The target was an antitoxin SocA-like Panacea domain-containing protein: MSKKYYFENVDELVQHLIFKYKELSPLKLQKSLYFLFAFYAGNYQISEEQGVAESDYDYPKYLFKADFEAWTYGPVIRHVYDKNKKDEYMAKEFNFEGNENSEISKFIDDVSEMIMAKSDFALVDRSHDDKAWKDAIAIGNSSPMSEEVIANEYKELFKNMG

The starting design was a 64-residue minibinder: MTLEEIIEKLQKLLDEGDIEGIKENAEVFAAILVQYYPDELSNEELEAAYQMYEKTRKKVKENQ

Predicted structure:
Amino acid sequence: MSKKYYFENVDELVQHLIFKYKELSPLKLQKSLYFLFAFYAGNYQISEEQGVAESDYDYPKYLFKADFEAWTYGPVIRHVYDKNKKDEYMAKEFNFEGNENSEISKFIDDVSEMIMAKSDFALVDRSHDDKAWKDAIAIGNSSPMSEEVIANEYKELFKNMG
Amino acid sequence: MTLEEIIEKLQKLLDEGDIEGIKENAEVFAAILVQYYPDELSNEELEAAYQMYEKTRKKVKENQ
Repeated sequence: MSKKYYFENVDELVQHLIFKYKELSPLKLQKSLYFLFAFYAGNYQISEEQGVAESDYDYPKYLFKADFEAWTYGPVIRHVYDKNKKDEYMAKEFNFEGNENSEISKFIDDVSEMIMAKSDFALVDRSHDDKAWKDAIAIGNSSPMSEEVIANEYKELFKNMG
Repeated sequence: MTLEEIIEKLQKLLDEGDIEGIKENAEVFAAILVQYYPDELSNEELEAAYQMYEKTRKKVKENQ
């Protein structure tokens, strides 16, 4: 049975992103976390649904525990927002050792590069199209978003791109 | 610049149809809005921000 989360603490990923990118705005930090989570989870569910033995490695179901809330400017992990606002994060490279870890490192690099190429407003705009955010914001500002709803939505998105 | 001030500026730009002004100030709006916890804003302020954000993104999309 796969381990559920690749990062034990999302702070490890946050510090890695700060290490890699000199000018990581609060919006880009949160949207990177969201899209990294969503892309990873959606791809995992496609692979699992198709039953393809694409890897001998026991990949985690999720990149990290997604405690996203729906804020006006998109999905936000509140404790990350708080720590970043208080300047409590350090730039610290995560150690990706091993073959399966190299694939996750490449995934993070590839998705992060796409995200960093877009403006803050463009990233927020894209996140507002997602059902997980729409459903949560309709209940009320800062309502929690579901990991499973995010993952299922991105699975369906990737299936329909073909 | 305050949240109220950028909302007023965007409304004026929307009324004028100034697409370049809207695009530039949409980035400013996002930067100002990210400074607030939701709890720091009244329900009225949250609703105003939400409505202005949606008007702004719709207008930007229509002109891409």

On one side of the site, a target helix presented F121, V124 and H128 alongside the acidic D125 and D129. On the other, the target's L27, W71, Y73 and Y81 formed a largely aromatic surface bordered by the mixed charges of R78, D82 and K85. The binder met these with its second and third helices and the loop between them. Nothing here was measured; both structures and outcomes were computed. Each design was compared with the best one so far, the parent sequence.

The first design carried A30->I, and the predicted effect on binding was a large gain. In the binder's second helix, alanine had only grazed target L27, whereas isoleucine packed against L27, F121 and V124. The larger, branched side chain probably filled hydrophobic space that a methyl group left empty. Although binder D39 lost its salt bridge to target R78, this design became the parent sequence.

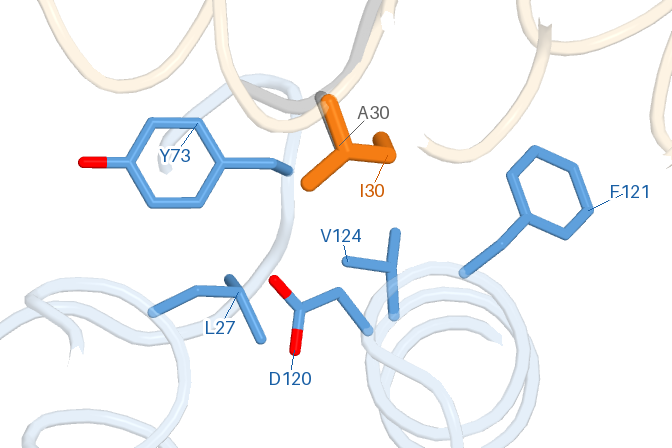
A30->I is shown with the old side chain in gray, the new one in orange, and target L27, Y73, D120, F121 and V124 in blue. Throughout, dashed lines are the polar contacts of just the one model drawn; the description keeps to bonds found in a majority of the models.

The Y53->I/V60->L variant, with both mutations in the third helix, showed much poorer predicted binding. Binder Y53 had rested on target F121, V124 and H128 and hydrogen bonded to H128 and the D125 backbone, while binder V60 had made no consistent contact. The variant could not be placed reliably, so there were no new contacts to interpret.

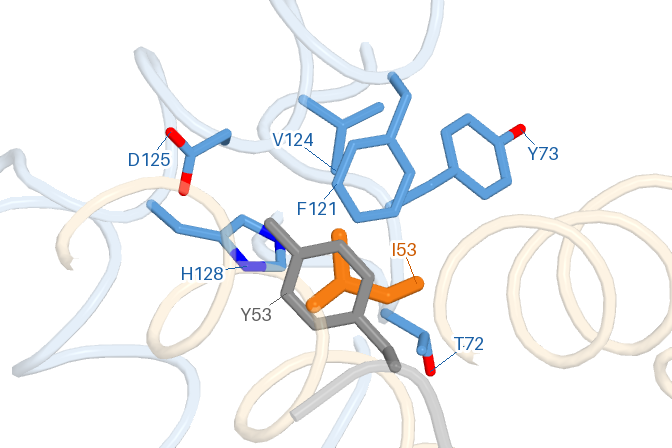
Y53->I is overlaid on the parent's pose, with target T72, Y73, F121, V124, D125 and H128.

Y53->I alone was likely a major setback. Again no dependable pose emerged, so this mutation sufficed to cause the loss without V60->L. In this background, the binder may have relied on the tyrosine's ring packing and hydrogen bonds.

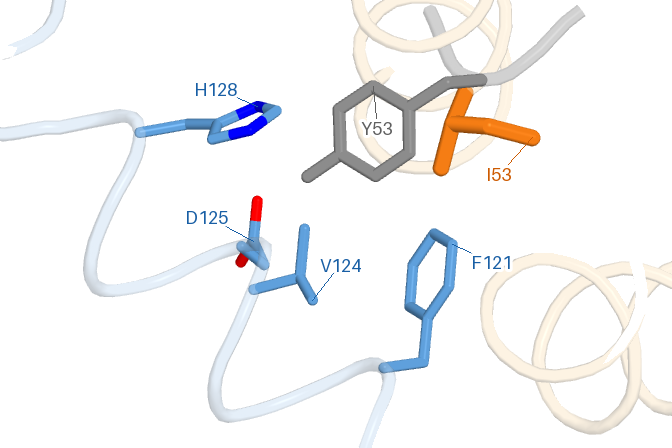
Y53->I is superimposed on the parent's pose beside target F121, V124, D125 and H128.

Introducing D39->E/V60->L/K61->R increased the binder's predicted affinity. In the loop, E39 formed a salt bridge with target R78 that the shorter aspartate had not held. In the third helix, L60 reached target F121, and R61 paired with both target D125 and D129, where lysine had engaged only D125. Extra reach plausibly helped, though no single mutation could be credited. All three entered the parent sequence.

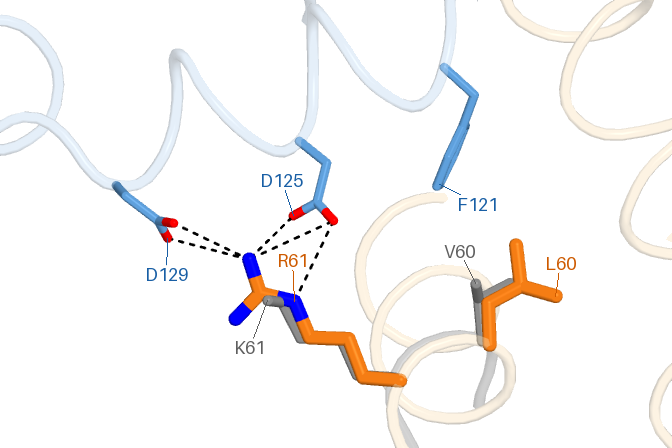
K61->R and V60->L are shown with target F121, D125 and D129.

The modelled grip of the A26->I/E39->R variant was far looser than the parent's. Binder position 26 lay against target F121 as either alanine or isoleucine. At position 39, however, the salt bridge to target R78 gave way to two neighboring positive charges. Repulsion was a plausible cause, although the added bulk at 26 could also have contributed.

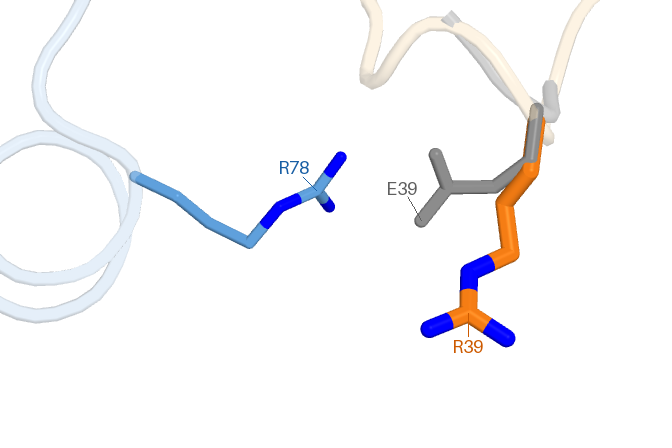
E39->R is shown beside target R78.

The L46->K/R57->D variant was predicted to bind about as well as the parent sequence, which was kept. Binder K46 packed against target N141, which leucine had only brushed. Binder D57 touched target F121, but gave up arginine's salt bridges to D125 and D129 and put a negative charge near D125. The contacts did not readily explain why this cost so little.

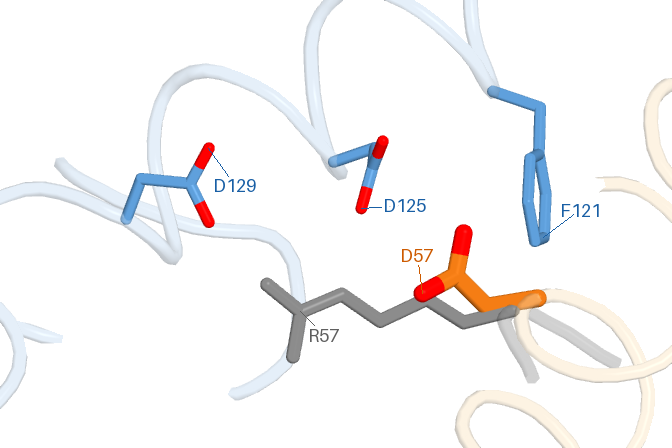
R57->D is shown with target F121, D125 and D129.

For A26->L/E39->D/Y53->S, the prediction was a heavy loss. In the parent, these positions supplied a small contact with target F121, the bridge to target R78 and the tyrosine's broad packing. Serine could hardly replace that much surface, but with three mutations and no trustworthy pose, the cause remained uncertain.

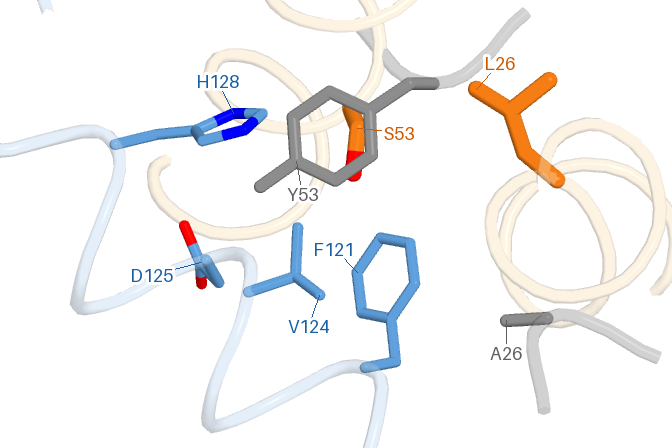
Y53->S and A26->L are overlaid on the parent's pose, with target F121, V124, D125 and H128.

The Y53->I variant, now built on the parent containing E39, L60 and R61, showed far poorer computed binding. It had no well-defined position on the target. Apparently the contacts added by those three residues could not make up for exchanging the tyrosine.

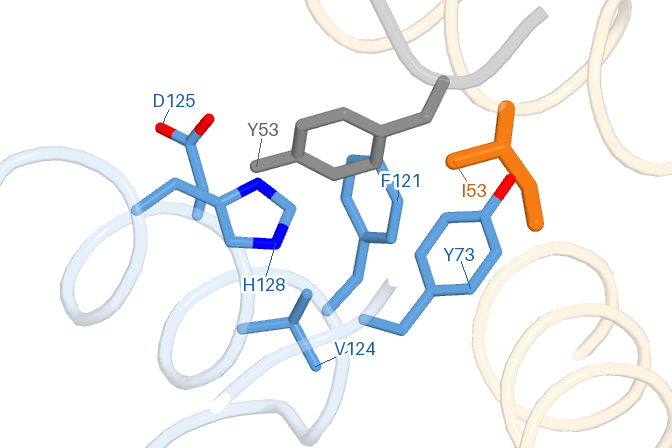
Y53->I is shown with target Y73, F121, V124, D125 and H128.

E27->H, in the second helix, was likely a severe setback. The binder's glutamate had hydrogen bonded to target S119 and the backbone of D120 and F121, despite the nearby charge of D120. A carboxylate suits the exposed backbone amides at the start of a helix, and histidine probably could not reproduce that cap. No reliable pose was found.

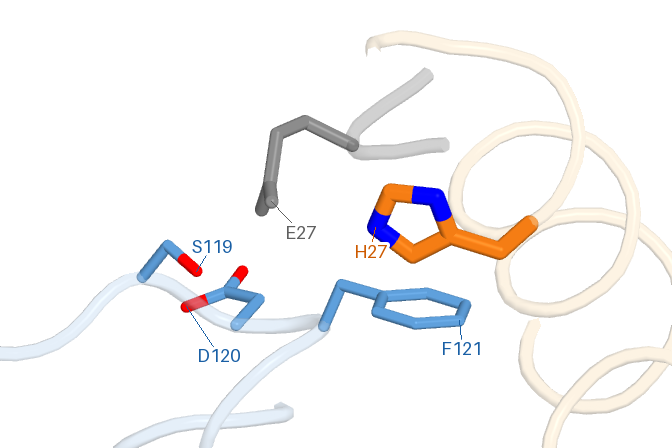
E27->H is laid onto the parent's pose beside target S119, D120 and F121.

Introducing Y37->P into the binder's loop left its predicted affinity essentially unchanged. Tyrosine had lain against target Y81, D82 and K85 and hydrogen bonded to D82. Proline instead contacted target W71 and Y81, while binder P38 gained target N141. One set of contacts seemed to offset the other, and the parent sequence stood.

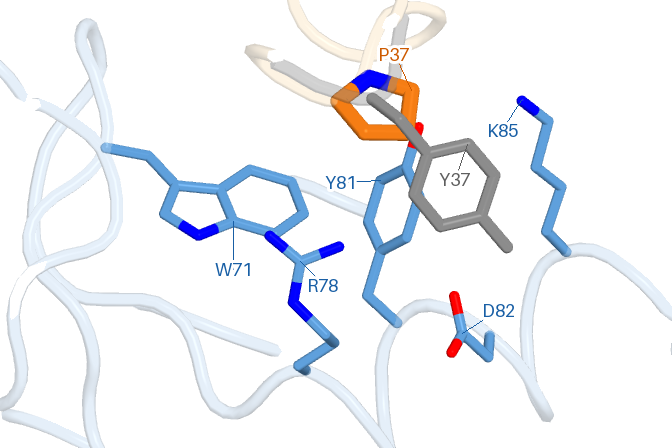
Y37->P is shown with target W71, R78, Y81, D82 and K85.

With I30->Y/Y37->W, the computed hold on the target was much weaker. Binder Y30 kept target L27, F121 and V124 and exchanged D120 for Y73, but binder V34 lost its packing against target L27. Binder W37 spread across target W71, R78, Y81 and D82 without tyrosine's hydrogen bond. The two larger side chains may have disturbed the seating of the second helix.

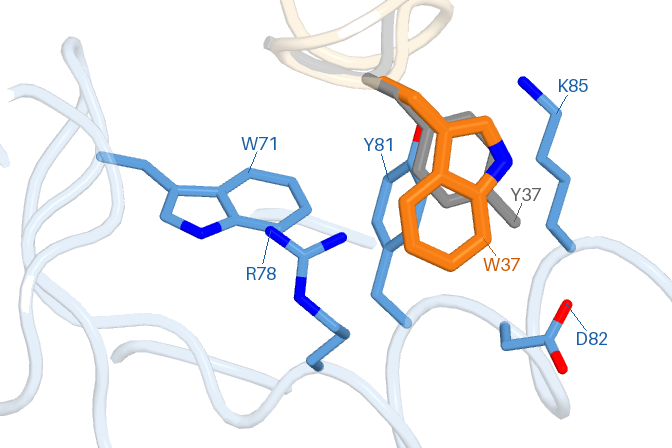
Y37->W is shown among target W71, R78, Y81, D82 and K85.

The A26->M/V34->M/R57->K variant was a far worse predicted binder than the parent sequence. Binder M26 still touched target F121, and M34 added packing against target Y81, but K57 lacked both of arginine's salt bridges. Binder E27, L33 and T56 also lost contacts with target S119, T72 and F121, respectively. Such scattered losses suggested a shifted fit, perhaps to accommodate the longer methionines.

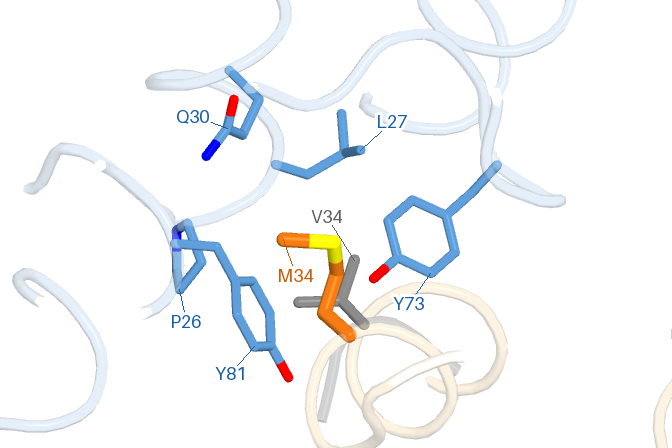
V34->M is shown with target P26, L27, Q30, Y73 and Y81.

The binding prediction for E27->R/Y37->R/L46->M was a large loss. Binder R27 had no lasting contact, so glutamate's hydrogen bonds were gone. Binder R37 paired with target D82 but sat near the positive R78 and K85. Binder M46 touched target T72, and binder R57 lost its bridge to target D129. Given E27->H, the missing helix cap was the leading suspect.

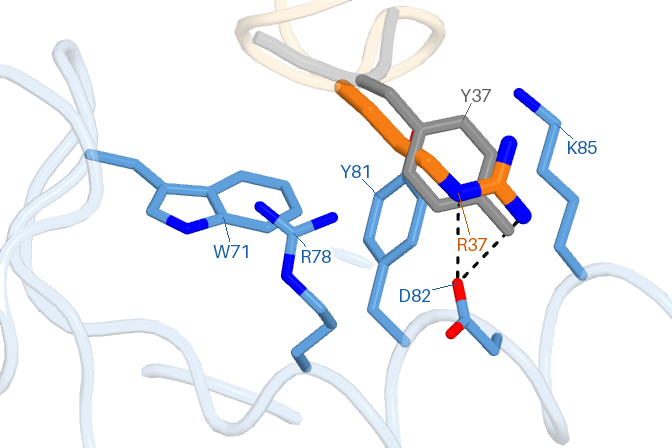
Y37->R is shown beside target W71, R78, Y81, D82 and K85.

The Y37->E/Y53->I variant showed better predicted binding and became the parent sequence. Binder E37 traded the hydrogen bond to target D82 for a salt bridge to R78 and packed against W71 and Y81, though it lay near D82's negative charge. Binder I53 lost tyrosine's hydrogen bonds but kept target F121, V124 and H128 and added T72 and Y73. Binder E54 and R57 now supplied hydrogen bonds to target H128 and the D125 backbone, respectively.

Y53->I alone had fared badly on the same parent, so its effect depended on position 37. Perhaps the loop's new salt bridge steadied a pose in which isoleucine fitted well. Y37->E was never tried alone, leaving open whether isoleucine helped or was merely tolerated.

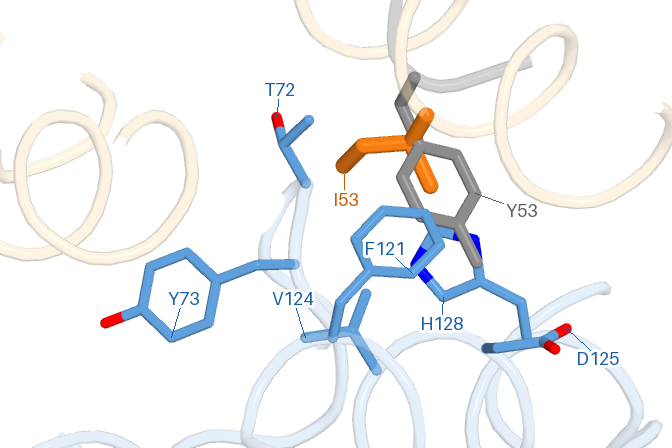
Y53->I is shown with target T72, Y73, F121, V124, D125 and H128.

L33->P/R57->K was likely a setback. Binder P33 retained the contact with target Y73, although proline tends to strain a helix. Binder K57 still lay against target F121 and D125, but lost the H128 contact, the backbone hydrogen bond and both salt bridges. Binder L46, Y50 and I53 also lost some packing. Either mutation could have been responsible.

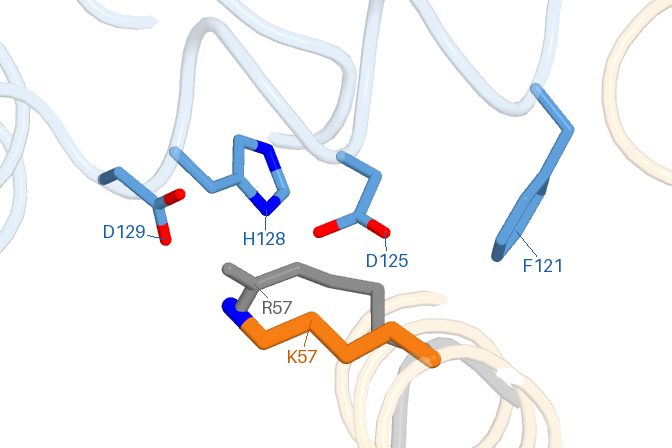
R57->K is shown with target F121, D125, H128 and D129.

Introducing E37->D made little difference to the expected affinity, and it was not carried forward. The shorter acid kept the bridge to target R78 and gained a backbone hydrogen bond to Y81, but no longer packed against W71 or Y81. Binder E39 lost its own bridge, suggesting that one acidic partner for target R78 was enough here.

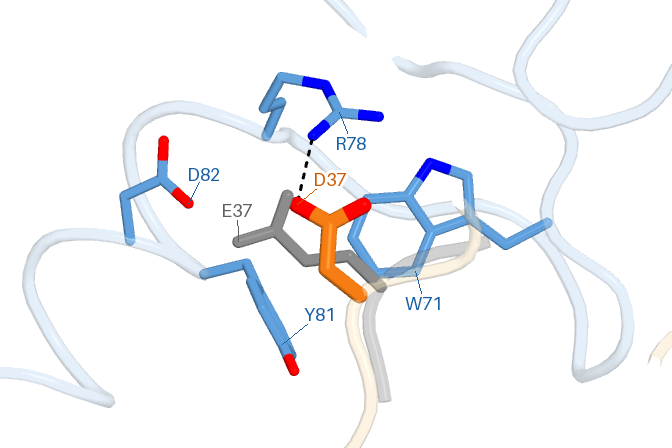
E37->D is shown with target W71, R78, Y81 and D82.

The modelled grip of Y36->T/E37->K was about as tight as before, and the parent sequence was retained. Binder Y36 had only skimmed target W71 and Y81, whereas T36 made a backbone hydrogen bond to Y81. Binder K37 kept glutamate's packing but paired with target D82 while lying near the like charge of R78. This mixed patch apparently offered either charge both a partner and a penalty.

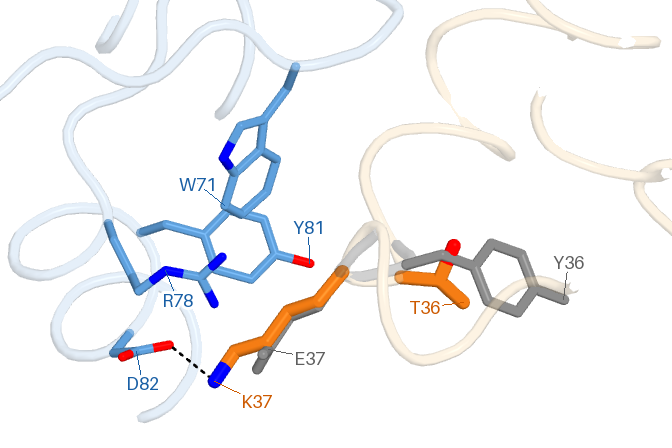
E37->K and Y36->T are shown with target W71, R78, Y81 and D82.

The best design overall carried A30->I/Y37->E/D39->E/Y53->I/V60->L/K61->R, had a confidently modelled interface, and was predicted to bind far better than the start: MTLEEIIEKLQKLLDEGDIEGIKENAEVFIAILVQYEPEELSNEELEAAYQMIEKTRKKLRENQ

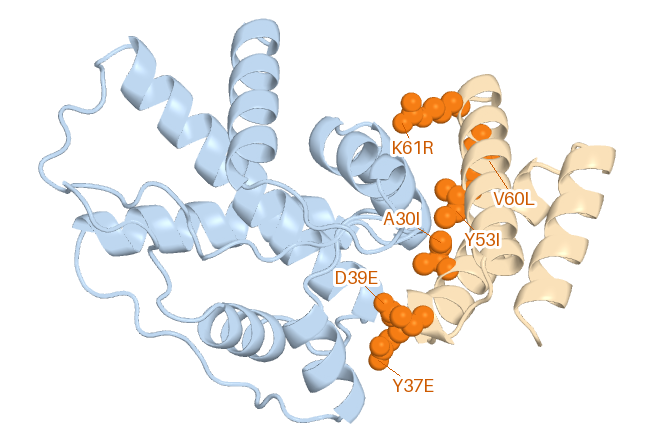
The final complex is shown with the target in pale blue, the binder in pale orange, and side chains that differ from the start as orange spheres.

The predictions favored a binder that covered target F121 and its hydrophobic neighbors and matched the polar groups around them. The clearest evidence was for isoleucine at binder position 30, between target L27, F121 and V124, and glutamate at 27, capping the target helix. Binder E39 opposite target R78, L60 against target F121, and R61 facing target D125 and D129 were favored as a group. Position 53 suited a substantial hydrophobic side chain, either tyrosine or isoleucine, the latter only once binder Y37 had been replaced. Position 37 itself accepted several chemistries, including either charge. Arginine at 57 made extensive contacts, although one design lost it without evident cost.

The predictions argued most directly against replacing binder E27 or changing Y53 to isoleucine on its own. With less certainty, because the mutations came in combinations, they also disfavored larger residues at 26 and 34, an aromatic ring at 30, proline at 33, lysine at 57, and a positive charge at 39 facing target R78.